# Shaping a minibinder against an antirepressor domain

Our target is the antirepressor protein C-terminal domain-containing protein, possibly just one domain of it: MTTMARILQRPELPAHLTELAGDYPVSEAARLLSLDPAINIGRDQLFEAMADEDWITRGRDQRWHAYPESVTLGYLALRPGGEYETPYGVTKERPQIIHLTAAGIGEMHYRLGGSQQLALT

We start from this 89-residue minibinder: DFDLREAEEFASIRREILARADGLDLSREDYEIVKLARVLLMVLKGDAKRALRLGGRISPEEREALREQYEITRELAAKAVAIVERAEQ

Predicted complex (target, then binder):
Amino acid sequence: MTTMARILQRPELPAHLTELAGDYPVSEAARLLSLDPAINIGRDQLFEAMADEDWITRGRDQRWHAYPESVTLGYLALRPGGEYETPYGVTKERPQIIHLTAAGIGEMHYRLGGSQQLALT
Amino acid sequence: DFDLREAEEFASIRREILARADGLDLSREDYEIVKLARVLLMVLKGDAKRALRLGGRISPEEREALREQYEITRELAAKAVAIVERAEQ
């Protein structure tokens, strides 16, 4: 077992989190986390929790930016904001959007003191 | 017995030091060490903060695991800090 794998070992997640796949907007991640009765967190509170964990930081542009480590660990994904065309035919790009991966939701559940799935014999 | 606040402070200080690597021209090998250390420090800080949030009420097994994590992270962080400080001279 590698040193990183030993350090990242986590208790078993509740069933509703073990079936997640892909990545989710922060508001949806907050809703999924709040399915655990030990956790009551909204979208804005989840942004602040991620900032407190040093996953994201507030830039001078007043937008949230992900630290590279959080993307490297696979907790966050950066989604393109999309392109749009102005009435004058100019293509513009919206800012990137921070999403939480299934792994990021699981990690935040652990860090927020979420309920552990009981082992069954 | 180790101090949870000490572990959190250690991680915060070392993360700040290692962030300076972004402005340095490091070898690939050195940069990989710094990257790994930054990741371990983020995880250590989060785990220490969680334990403090629980009022330090963690099982003896969890406390021992966190202590081992701290020692491993401290060793790698020391290597990474040395890399950054040498490159800044």

The site is mostly helical. The target offers a hydrophobic patch, including Met4, Ile7, Leu8 and Leu73, and charged residues such as Arg10, Asp52, Glu53, Asp54 and Glu69. The binder meets them mainly with its second helix, supported by the first and third. Every structure and outcome here is computed, and none has been measured.

Each design mutates the current lead, meaning the best binder so far.

## Gly46 to Lys and Lys49 to Tyr

We begin with Gly46 to Lys and Lys49 to Tyr, a pair that is inferior by the score. On binder helix 2, Gly46 just grazes target Glu53 and Arg111, while Lys49 makes a salt bridge and a backbone hydrogen bond with target Asp52. The mutant has no reliable pose, so crowding and a lost charge pair are only possible causes.

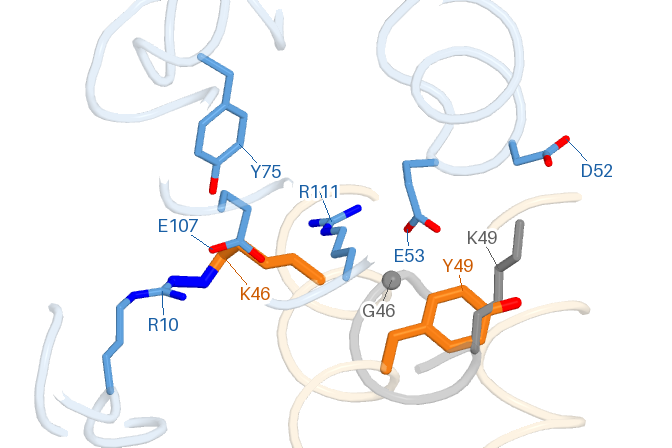
Gly46 to Lys and Lys49 to Tyr, with old side chains gray, new ones orange, and target residues including Asp52, Glu53 and Arg111 blue. These views use one predicted model apiece and draw its polar contacts as dashes; only those that persist from model to model count as bonds in the text.

## Arg15 to Met

Changing Arg15 to Met leaves the score about level. This helix 1 residue gives up its salt bridge to target Asp54 but still rests against it, and new contacts appear elsewhere, including hydrogen bonds to target Tyr110. The charge seems dispensable, though we keep the starting design.

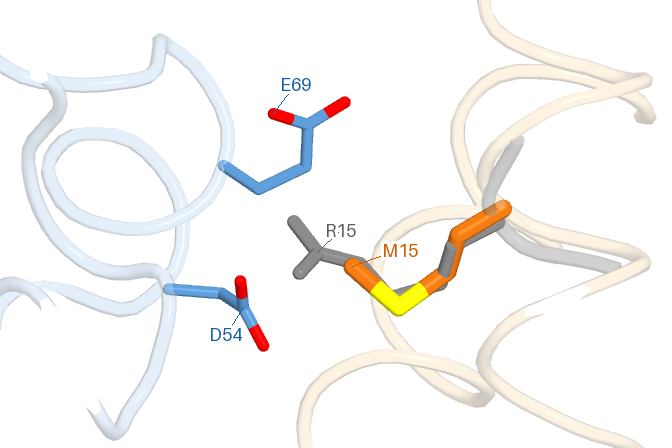
Arg15 to Met, beside target Asp54 and Glu69.

## Arg38 to Glu and Asp47 to Thr

Together, Arg38 to Glu and Asp47 to Thr bring a predicted loss. Both original helix 2 residues form salt bridges, Arg38 with target Glu69 and Asp47 with target Arg10. The mutant cannot be placed with confidence. Reversing one charge and removing the other plausibly hurts, but we cannot divide the blame.

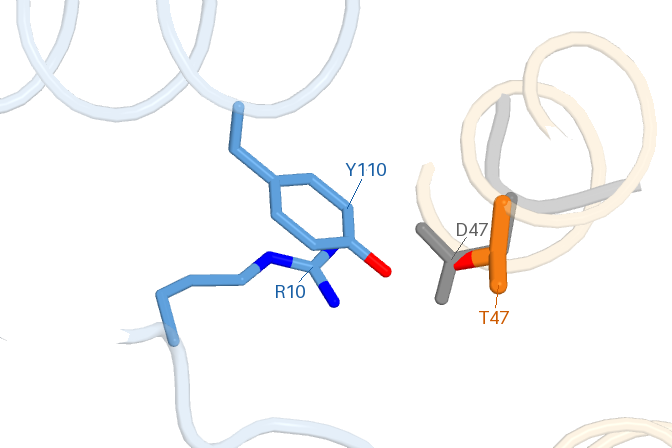
Asp47 to Thr, with target Arg10 and Tyr110.

## Met42 to Ile

With Met42 to Ile, the design is superior by the score. Methionine lies against target Trp55 and Glu69; isoleucine keeps Glu69 and trades Trp55 for Leu73. Its helix 2 neighbour Val43 also reaches target Leu73, and binder Asp47 gains a hydrogen bond to target Tyr110, although Leu40 leaves target Ile7. A compact, branched side chain may seat the helix better. This becomes the current lead.

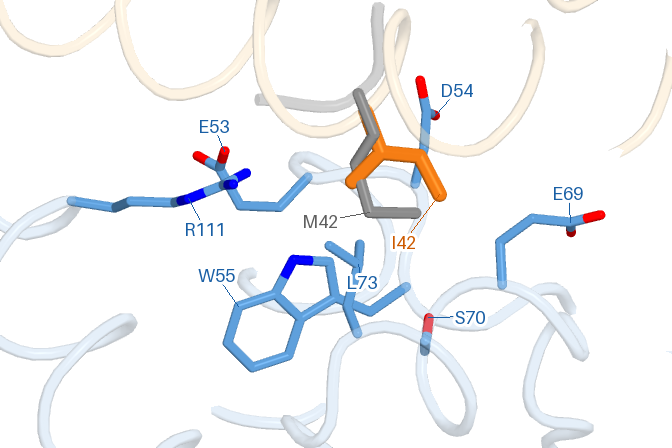
Met42 to Ile, among target residues including Trp55, Glu69 and Leu73.

## Gly46 to Lys and Asp47 to Phe

Combining Gly46 to Lys with Asp47 to Phe produces a large predicted loss. In the current lead, Gly46 sits close to target Glu53 and Arg111, and Asp47 engages target Arg10 and Tyr110. No trustworthy pose emerges, perhaps because we add bulk at adjacent positions while removing those polar bonds.

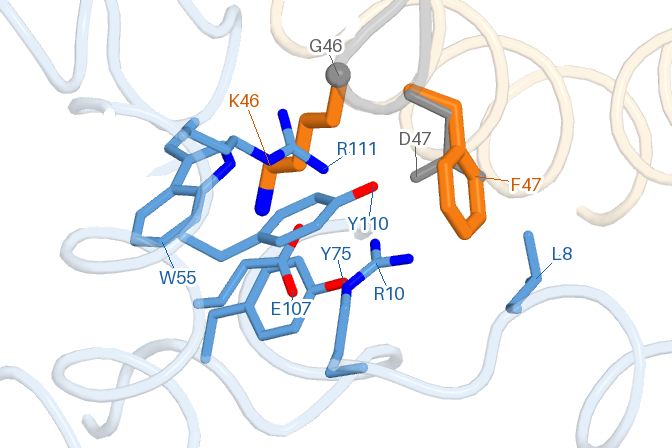
Gly46 to Lys and Asp47 to Phe, laid onto the earlier design's pose near target Arg10, Tyr110 and Arg111.

## Arg38 to Glu and Leu40 to Phe

Arg38 to Glu, now paired with Leu40 to Phe, is inferior by the score. Where leucine only brushes target Met4, phenylalanine covers target Thr3, Met4 and Ile7. But binder Glu38 puts a negative charge beside target Glu69, replacing a salt bridge. That repulsion may outweigh the added packing, even though binder Lys35 now pairs with the same glutamate.

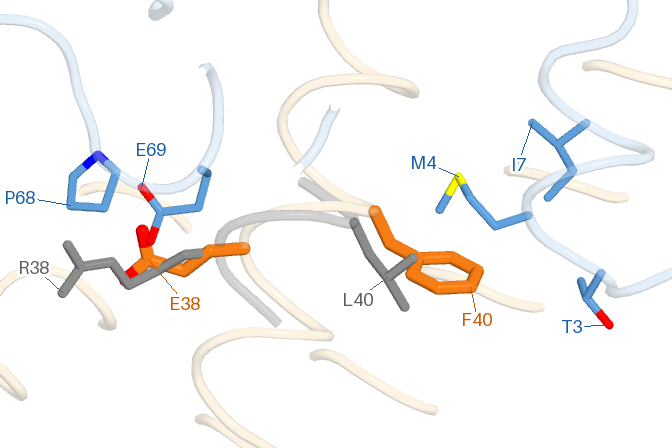
Arg38 to Glu and Leu40 to Phe, with target Thr3, Met4, Ile7 and Glu69.

## Arg67 to Lys

Swapping Arg67 to Lys makes essentially no predicted difference. Neither side chain keeps a steady hold on the target from this spot on helix 3, and the few contacts that shift elsewhere have no evident net effect. Arginine stays.

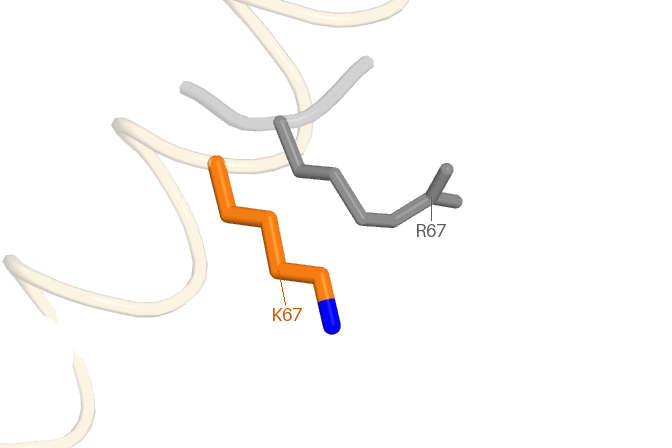
Arg67 to Lys, with no target residue near enough to draw.

## Leu40 to Asn

Leu40 to Asn scores on a par with the current lead. A marginal contact with target Met4 gives way to one with target Ala5, while binder Leu36 settles against that methionine. Position 40 apparently need not be hydrophobic, but we retain leucine.

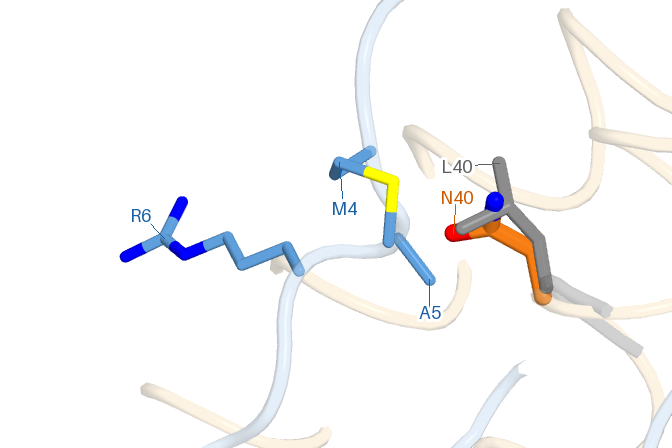
Leu40 to Asn, near target Met4, Ala5 and Arg6.

## Asp47 to Trp and Arg50 to Met

When we mutate Asp47 to Trp and Arg50 to Met, we get a predicted loss. Tryptophan lies against target Ile7 and Leu8, giving up aspartate's bonds to target Arg10 and Tyr110. Methionine keeps arginine's contact with that tyrosine and adds target Leu8 and Arg10. The pose shifts, and binder Lys45 and Lys49 lose contacts with target Asp54 and Asp52. Hydrophobic packing seems a poor substitute for this polar network.

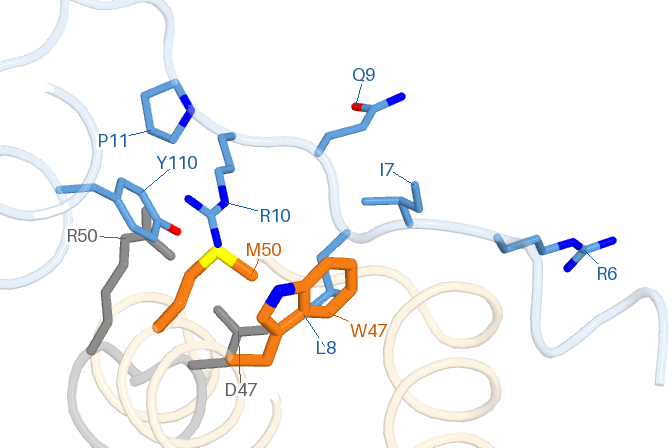
Asp47 to Trp and Arg50 to Met, with target Ile7, Leu8, Arg10 and Tyr110.

## Gly46 to Tyr

On its own, Gly46 to Tyr is far inferior by the score. Glycine's light touch on target Glu53 and Arg111 gives way to a complex with no dependable pose. Here position 46 alone is responsible, and a likely reading is that helix 2 passes too close to the target to fit a ring.

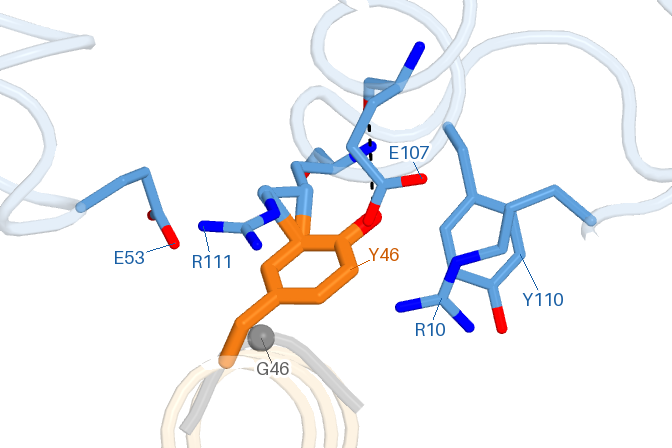
Gly46 to Tyr, with target Glu53, Tyr110 and Arg111.

## Lys45 to His and Gly46 to Asn

For Lys45 to His with Gly46 to Asn, the predicted loss is large. In the current lead, Lys45 pairs with target Asp54 and hydrogen-bonds to the backbone of target Asp52. The mutant's placement is uncertain. Even asparagine may be too big for position 46, although losing the lysine could also contribute.

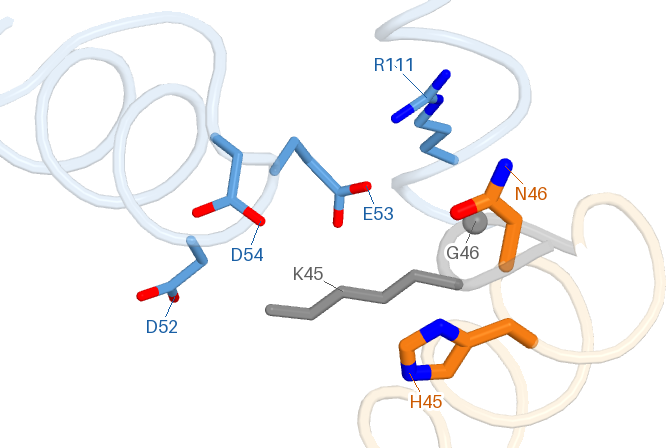
Lys45 to His and Gly46 to Asn, with target Asp52, Glu53, Asp54 and Arg111.

## Gln69 to Val

Gln69 to Val, on binder helix 3, gives a predicted gain. Glutamine only skims target Ile7 and Leu8, whereas valine nestles against that isoleucine. A small nonpolar group probably suits this patch better than an amide. Elsewhere, binder Arg50 takes over from Asp47 in hydrogen-bonding to target Tyr110, and some other contacts drop away. We carry Val69 forward with Ile42.

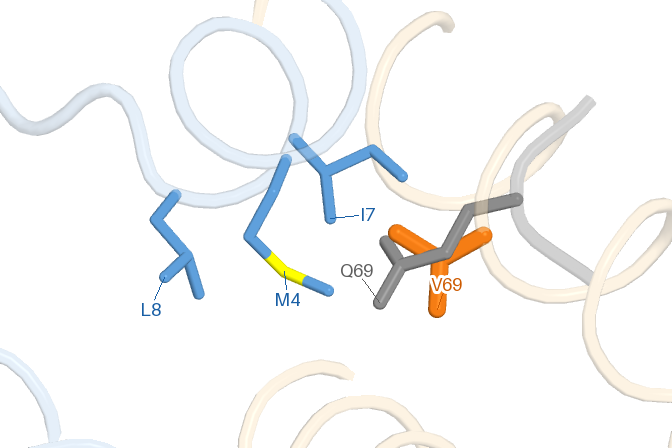
Gln69 to Val, beside target Met4, Ile7 and Leu8.

## Lys45 to Asn

The design with Lys45 to Asn is inferior by the score. Lysine's packing and salt bridge with target Asp54 disappear, and the shorter, neutral asparagine finds no lasting partner. Binder Arg14 picks up salt bridges to target Asp54 and Glu69, apparently without making up the difference.

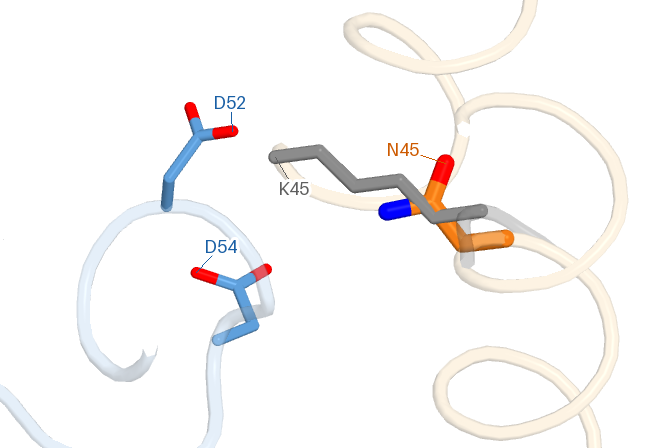
Lys45 to Asn, near target Asp52 and Asp54.

## Arg15 to Asn

Mutating Arg15 to Asn leads to a predicted loss. Asparagine still touches target Asp54, with a hydrogen bond replacing the salt bridge, while packing rearranges around binder Ile42, Val43 and Lys45. Since methionine is tolerated here in the starting design, length may matter more than charge.

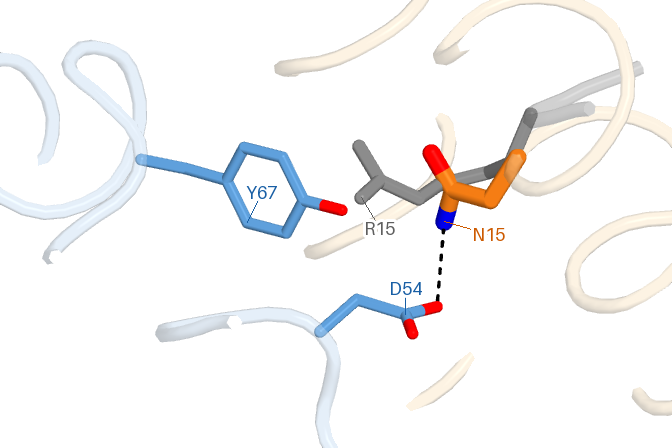
Arg15 to Asn, with target Asp54 and Tyr67.

## Lys35 to Ser and Val39 to Gln

Lys35 to Ser plus Val39 to Gln, both on helix 2, proves superior by the score. Before and after, binder position 35 hardly reaches target Glu69, and position 39 rests on target Glu69, Thr72 and Leu73. The contacts do not explain the gain, and neither mutation can claim it alone. Both join the current lead.

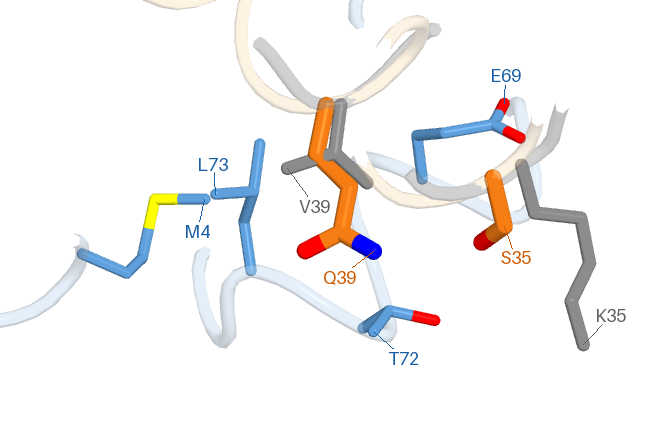
Lys35 to Ser and Val39 to Gln, with target Met4, Glu69, Thr72 and Leu73.

## Arg28 to Pro

After Arg28 to Pro, the score is roughly unchanged. Neither residue steadily engages the target, though binder Glu62 gains a hydrogen bond to target Tyr110. Proline may be tolerated because it falls early in helix 2. We keep arginine.

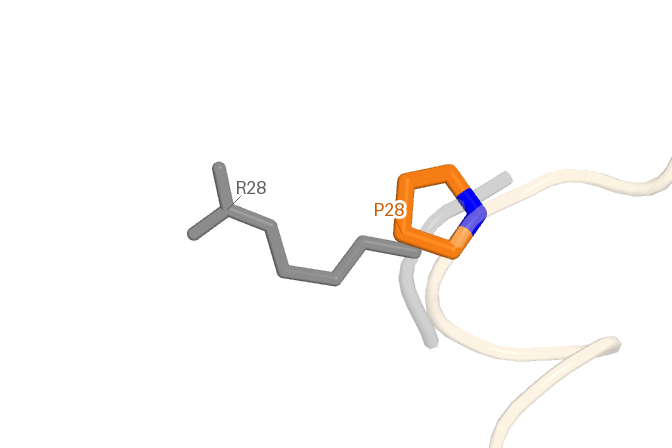
Arg28 to Pro, with no target residue close enough to show.

## What this target wants from a binder

The best design carries Lys35 to Ser, Val39 to Gln, Met42 to Ile and Gln69 to Val. It is far superior to the start by the score, with a confidently predicted interface.

Here is its sequence: DFDLREAEEFASIRREILARADGLDLSREDYEIVSLARQLLIVLKGDAKRALRLGGRISPEEREALREVYEITRELAAKAVAIVERAEQ

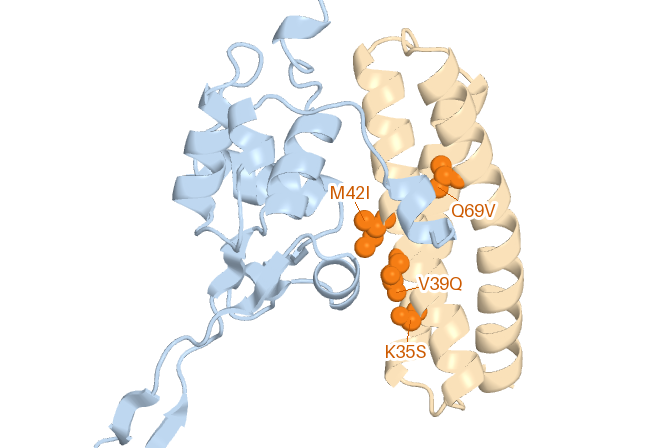
The final complex, with the target pale blue, the binder pale orange, and side chains that differ from the start as orange spheres.

The predictions favor compact hydrophobic side chains on the binder: Ile42 and Val43 against target Leu73, and Val69 and Ile72 against target Ile7. They also favor Ser35 and Gln39 as a pair, and a long side chain at binder position 15 beside target Asp54.

Around that packing, they favor complementary charges: Lys45 with target Asp54 and, on evidence from double mutations only, Arg38 with target Glu69, Asp47 with target Arg10, and Lys49 near target Asp52 and Glu53. Binder positions 28, 40 and 67 each tolerate the single mutation tried.

The predictions argue against an acid facing target Glu69, and against trading binder Asp47 and Arg50 together for hydrophobic residues. Above all, they favor keeping glycine at binder position 46, since every design that replaces it is inferior by the score.